Interface mutations in a minibinder against a Bacillales methyl-accepting chemotaxis protein

Target sequence: MSTELGNLVVSKSNENIQALNSLKEETKLISEVSKKIRYIASQTNLLALNAAIEAARAGENGKGFAVVADEVRKLANNSDEAIKDVSSYVGHITDEVTKVSDITENLQKLVESTQLRINKIMNEF

Starting binder sequence: SSKSRRRIVSIVRRIAKKELKKVRKRVKKAKNKEEVMKAYEGLQGIIKGYLYLQQSGVVFDPELKEEFYDDLEEIQKMIEERLEELKEEKKKKK

Folding the sequences together gives this model.
């Protein structure tokens, strides 16, 4: 039995699994931050809407405020769109991490089973 | 970037196939168990190299992974079969 390769495969597999689990945790944290940013964008949009209402109530005196309120609302919407893209990227990363985790486990199983079978044959010489 | 990743994957695929081809030839030409085990050591080296590349984050390509694992399984089967053939040849000489 090749103890060197067997030990290396286990060690590298464990390192890969630990790195993938750490990556999974970081994608969860990004998802949580993304939710907070979307909430802030929603609150900003609401504040801009309220500002636009007050600007309308002020008539001619409120026209400058109306322009600012509209620009803030657009910024909030752009922020919401950007964070939707971030959420999509996090989803894709999570999917890839899962696939890599499965790949790593399958290689470990293949190497271990092959070493066992070869050792059996060599013992019967 | 996606393009840089594809270039690296292509290079890794080409190198892996060349090295695996060498291992296949050594298994087929092996005249005794020691020569087969040297070919197996060569295969183990290729697996080690692949693991280092995966761990570094250089290669995360499902198609390359499936191709590589399929090649590994085939060669490992060839090694087992060659060892069994050589074992049977030794039994007949007794």
């Amino acid at each position: 039995m090749s103890t060197e390769l067997g030990n290396l495969v286990v060690s590298k597999s464990n390192e890969n699994i630990q790195a993938l689990n750490s990556l999974k945790e970081e994608t969860k944290l990004i998802s949580e931050v993304s939710k907070k940013i979307r909430y802030i964008a929603s609150q900003t949009n609401l504040l801009a809407l309220n500002a636009a209402i007050e600007a309308a109530r002020a008539g001619e005196n409120g026209k400058g405020f109306a322009v600012v309120a509209d620009e803030v609302r657009k910024l909030a919407n752009n922020s919401d769109e950007a964070i939707k893209d971030v959420s999509s990227y996090v989803g894709h990363i999570t999917d890839e991490v899962t696939k890599v985790s499965d790949i790593t486990e399958n290689l470990q199983k293949l190497v271990e089973s092959t070493q066992l079978r070869i050792n059996k044959i060599m013992n019967e010489f | 970037s996606s393009k840089s990743r594809r270039r690296i994957v292509s290079i890794v695929r080409r190198i892996a196939k060349k090295e695996l081809k060498k291992v296949r030839k050594r298994v087929k030409k092996a005249k005794n168990k020691e020569e087969v085990m040297k070919a197996y050591e060569g295969l183990q080296g290729i697996i080690k190299g692949y693991l280092y590349l995966q761990q570094s984050g250089v290669v995360f390509d499902p198609e390359l992974k499936e191709e590589f694992y399929d090649d590994l399984e085939e060669i490992q089967k060839m090694i087992e079969e060659r060892l069994e053939e050589l074992k049977e040849e030794k039994k007949k000489k007794k």

The site is a largely helical surface formed by two stretches of the target, one near the N terminus (S2 to K12) and one running from V100 to F125. It mixes nonpolar residues such as L8, L107 and I118 with charged ones such as K12, R117 and E124. The 94-residue binder meets it with helices 2 and 3 and the loop between them. All structures and effects on binding described here are computed predictions, not laboratory measurements. Each candidate carries mutations in the binder and is compared with the parent, the best design up to that point.

Put simply, K87R is predicted to make the binder stick to the target less tightly. In the parent, K87 on helix 3 lies against target E124 and F125 and forms a salt bridge with E124. Arginine keeps the charge, so its broader tip may be the difficulty, but the candidate cannot be placed reliably enough to tell.

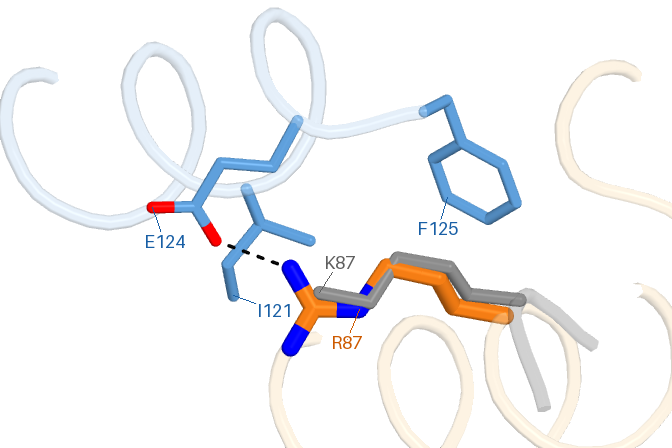
K87R beside target I121, E124 and F125, with the old side chain in gray, the new one in orange and target residues in blue. These views use one predicted model apiece and draw its polar contacts as dashes; the description keeps to bonds found in a majority of the models.

With E80R applied, binding is presumably reduced. E80, on helix 3, pairs with target R117 and rests against I121. The mutation sets one positive charge opposite another, a plausible source of repulsion, although the candidate's position on the target is uncertain.

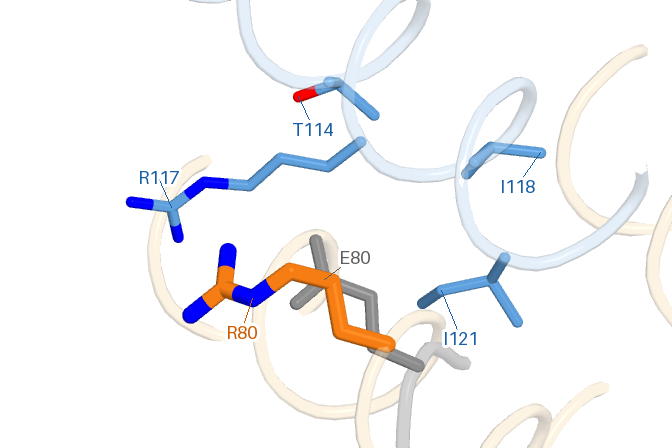
E80R with target T114, R117, I118 and I121.

Under L83Y, predicted affinity goes down. L83 on helix 3 sits among target I121, M122 and F125. No dependable arrangement emerges for the candidate, but tyrosine's larger ring and polar hydroxyl may fit this nonpolar cluster poorly.

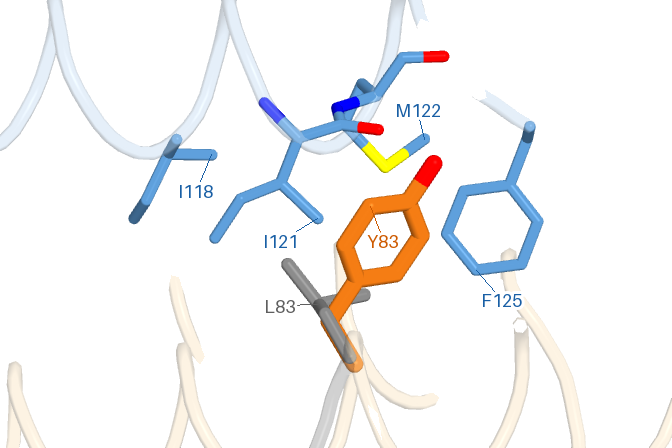
L83Y laid onto the parent's pose, with target I118, I121, M122 and F125.

For modelled binding, K33E/Q76H/E80D is detrimental. In the parent, K33 on helix 2 contacts target M122 and F125, Q76 on helix 3 hydrogen bonds to T114, and E80 pairs with R117. The mutations reverse a charge, replace an amide with a ring and shorten an acid. The resulting complex is poorly defined, and no single mutation can be blamed.

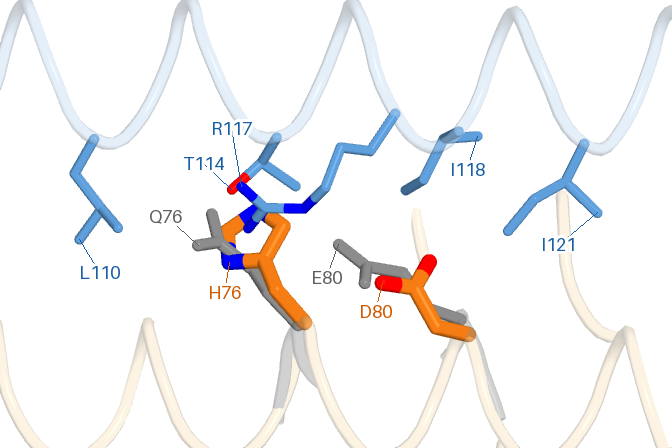
E80D and Q76H laid onto the parent's pose, with target L110, T114, R117, I118 and I121.

Should the binder carry I79M, its affinity is expected to fall. I79 on helix 3 contacts target I118. Methionine is also nonpolar but is unbranched and more flexible, so shape may matter here, though the candidate yields no trustworthy contacts to support this.

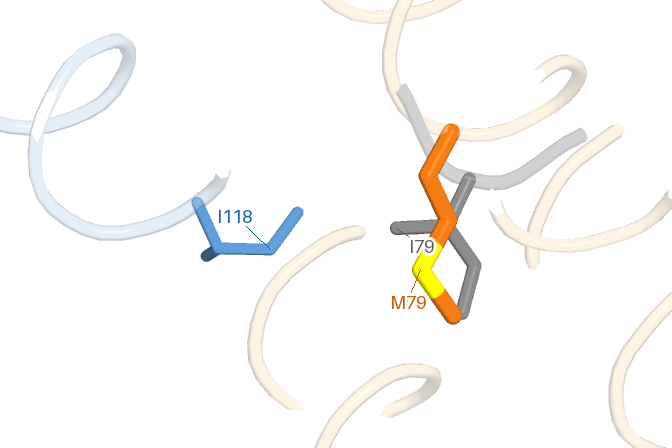
I79M with target I118.

Q44E, put simply, makes the binder stick less tightly in the model. Q44 on helix 2 hydrogen bonds to target S2 and lies against L5. Glutamate has nearly the same shape but cannot donate a hydrogen bond, and it brings a charge next to a leucine. Either could explain the loss, but the candidate's placement remains unresolved.

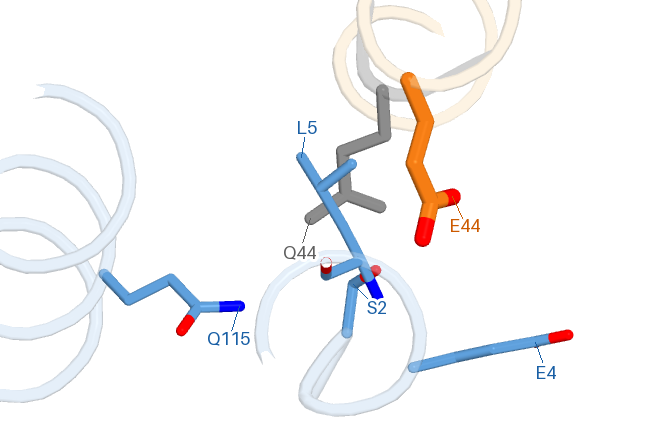
Q44E with target S2, E4, L5 and Q115.

With L51V/L72A/E73L applied, binding is presumably reduced. In the parent, L51 on helix 2 reaches target V9 and L107, while L72 and E73 on helix 3 both contact L110. Shortening the two leucines may remove useful nonpolar surface, but the model settles on no clear complex and the effects cannot be separated.

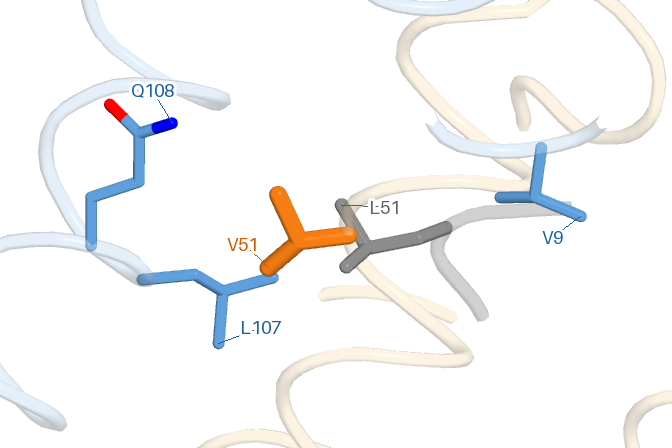
L51V with target V9, L107 and Q108.

Under K48L, predicted affinity goes up sharply. K48, on helix 2, contacts only target L8, whereas L48 meets L8, V9 and K12. Leucine probably suits the nonpolar surface of L8 and V9 and the aliphatic stem of K12, and it removes a positive charge from beside that lysine. Further along the helix, binder Y40 gains contact with target S2, and binder E41 with S2 and L5. This candidate becomes the parent.

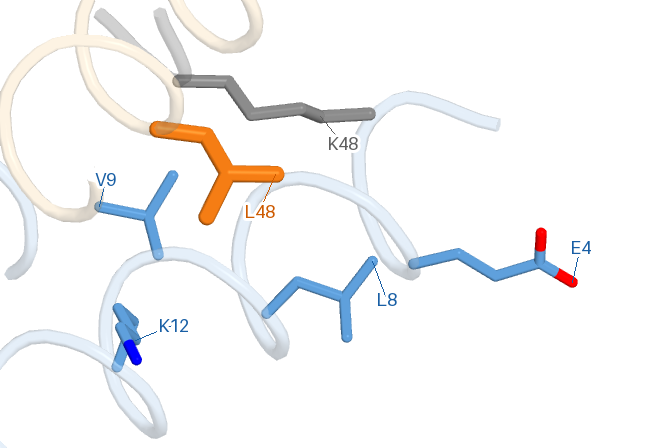
K48L with target E4, L8, V9 and K12.

For modelled binding, L86R is strongly detrimental. L86 on helix 3 only grazes target F125, and R86 makes no persistent contact. Elsewhere, binder E73 loses target L110 and binder L83 loses M122, while binder Y40 gains hydrogen bonds to the target backbone and binder K90 reaches F125. These shifts do not readily explain so large a loss; the leucine may help support the binder's own fold.

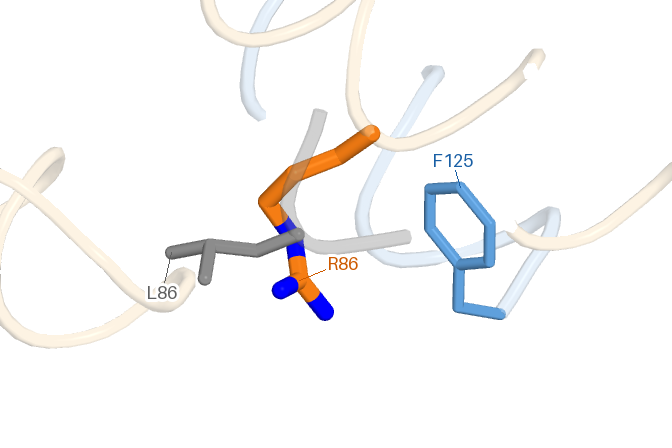
L86R with target F125.

Should the binder carry Q44N/E66D/E80M, its affinity is expected to hold steady. Q44 hydrogen bonds to target S2 and Q115 in this parent, while the shorter N44 bonds to T3 and contacts L5 and G6. On helix 3, D66 gives up a marginal contact with target I103. M80 loses the salt bridge but lies along target R117, I118 and I121, so nonpolar contact may substitute for the ion pair. The parent is retained.

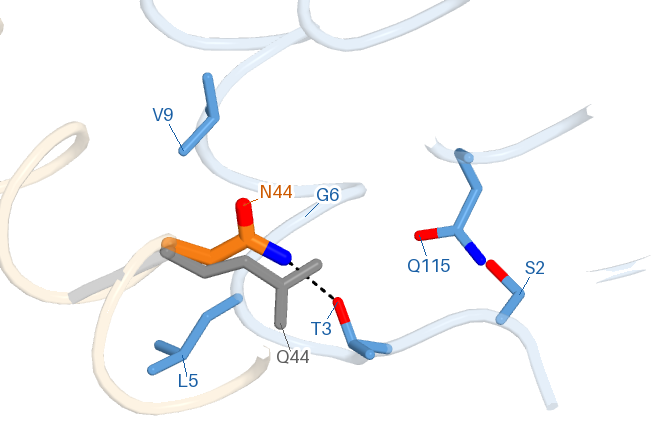
Q44N with target S2, T3, L5, G6, V9 and Q115.

Put simply, E66D alone leaves the binder predicted to stick about as tightly as before. E66 just brushes target I103, and the shorter aspartate has no lasting contact. That contact appears to contribute little, and the mutation is not kept.

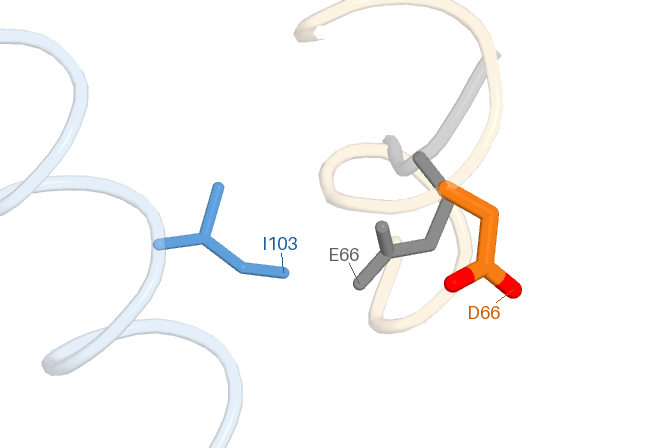
E66D with target I103.

With Y40V/E41R/Q44L applied, binding is presumably reduced. All three positions lie on helix 2. Y40 contacts target S2, Q115 and I118, whereas V40 keeps only I118. R41 retains target M1 but loses S2 and L5, and L44 keeps L5 without glutamine's hydrogen bonds to S2 and Q115. The thinning of this polar network is a likely cause, though the share of each mutation is unknown.

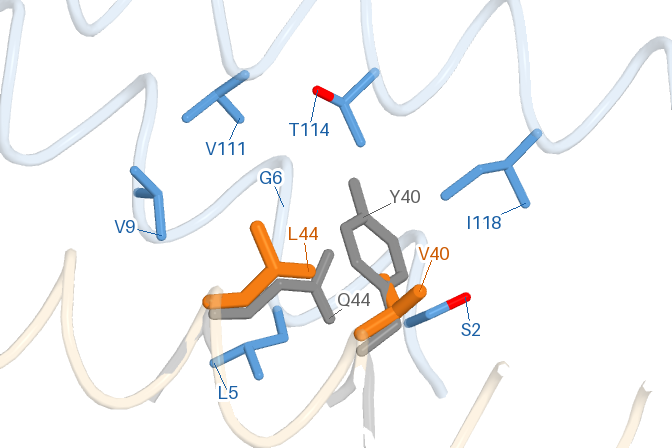
Q44L and Y40V with target S2, L5, G6, V9, V111, T114 and I118.

Under Q54N/L72S/E80N, predicted affinity goes down steeply. In the parent, Q54 on helix 2 hydrogen bonds to target N16 and T104, L72 lightly touches L107, and E80 pairs with R117. The mutations shorten all three side chains, make position 72 polar and remove the charge at 80. The candidate has no credible docked arrangement, so the cause stays open.

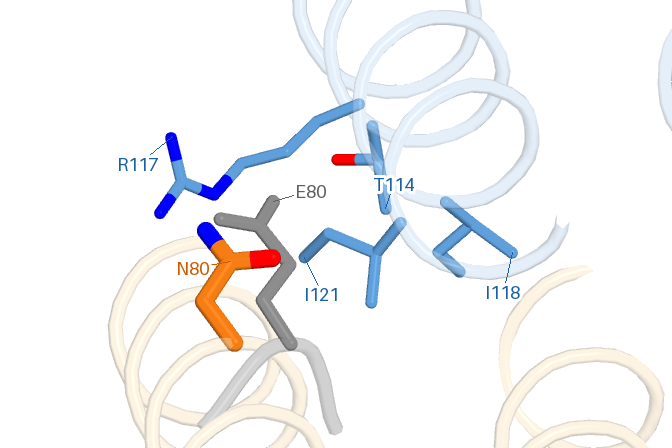
E80N with target T114, R117, I118 and I121.

For modelled binding, E41K/K65A/Q76F is beneficial. F76 gives up glutamine's hydrogen bond to target T114 but lies against L110, V111 and T114, a mostly nonpolar patch that should suit an aromatic ring. A65 on helix 3 still contacts target I103. K41 touches only S2, losing the backbone hydrogen bond and the M1 and L5 contacts of E41, and binder F60 gains target E96. None of the mutations is tested alone, so the gain belongs to the set, which is carried into the new parent.

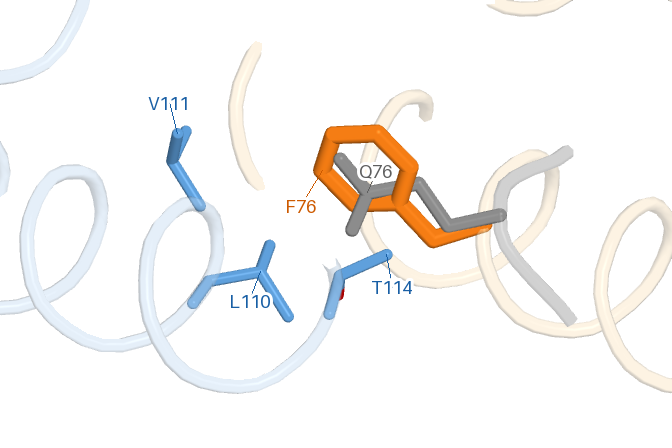
Q76F with target L110, V111 and T114.

Should the binder carry K41Y, its affinity is expected to hold steady. Tyrosine keeps the contact with target S2 and adds a hydrogen bond to it. However, binder Y40 loses its contact with S2, and binder Q44 loses its bond to the S2 backbone. The changes may simply offset each other, and K41 stays.

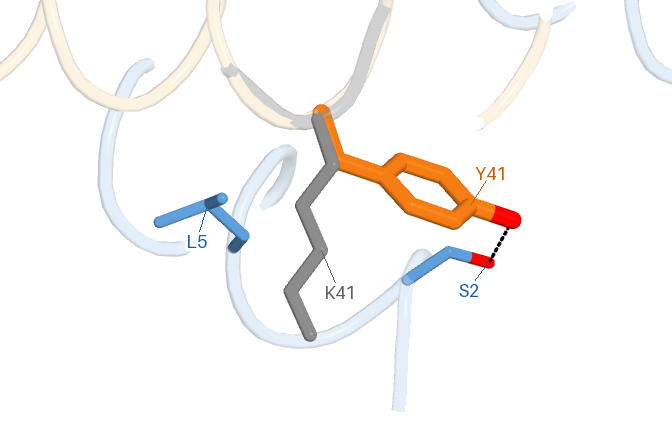
K41Y with target S2 and L5.

Y52D/Q54V/Y69L, put simply, leaves the binder sticking about as before in the model. On helix 2, D52 replaces tyrosine's contact with target K12 by a salt bridge, and V54 forfeits the hydrogen bonds to N16 and T104. On helix 3, L69 keeps target N106 and L107 and exchanges L110 for I103. Elsewhere, binder R5 pairs with target E96 and binder F68 and L72 contact L107, while binder L48 and Q55 lose K12 and L51 loses V9. Gains and losses seem to balance, and the parent is retained.

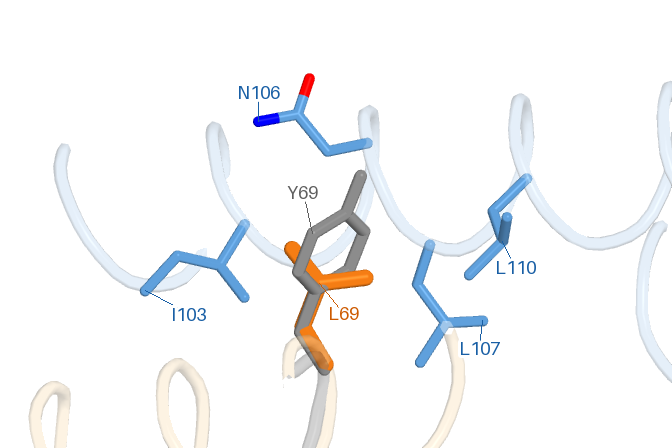
Y69L with target I103, N106, L107 and L110.

The best design overall is E41K/K48L/K65A/Q76F. It is predicted to bind far better than the starting binder, and its interface is modelled with confidence.

Final binder sequence: SSKSRRRIVSIVRRIAKKELKKVRKRVKKAKNKEEVMKAYKGLQGIILGYLYLQQSGVVFDPELAEEFYDDLEEIFKMIEERLEELKEEKKKKK

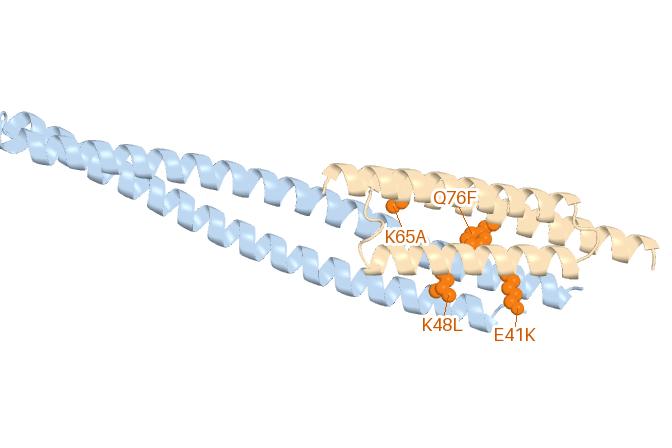
The whole final complex, with the target in pale blue, the binder in pale orange and the side chains that differ from the start as orange spheres.

The predictions favor a binder that covers the target's nonpolar stripe with well-fitted side chains. The clearest preference is for leucine over lysine at binder position 48, facing target L8, V9 and K12, with L51 alongside. On helix 3, they favor I79 and L83 against target I118 and M122, and F76 over L110, V111 and T114, although F76 is supported only together with K41 and A65. Binder M37, F60 and Y69 extend this cover in the final model but are not tested individually.

At the polar edges, the predictions favor a neutral amide at binder position 44 near the target's N terminus, lysine at 87 opposite E124, and glutamate at 80 opposite R117, where methionine is also tolerated in combination. There appears to be more latitude at positions 41 and 66, and at 52, 54 and 69 when these change together. They disfavor a positive charge at 80, an acid at 44 and arginine at the peripheral position 86, as well as I79M, L83Y and K87R, which suggests that shape matters here as much as charge or hydrophobicity.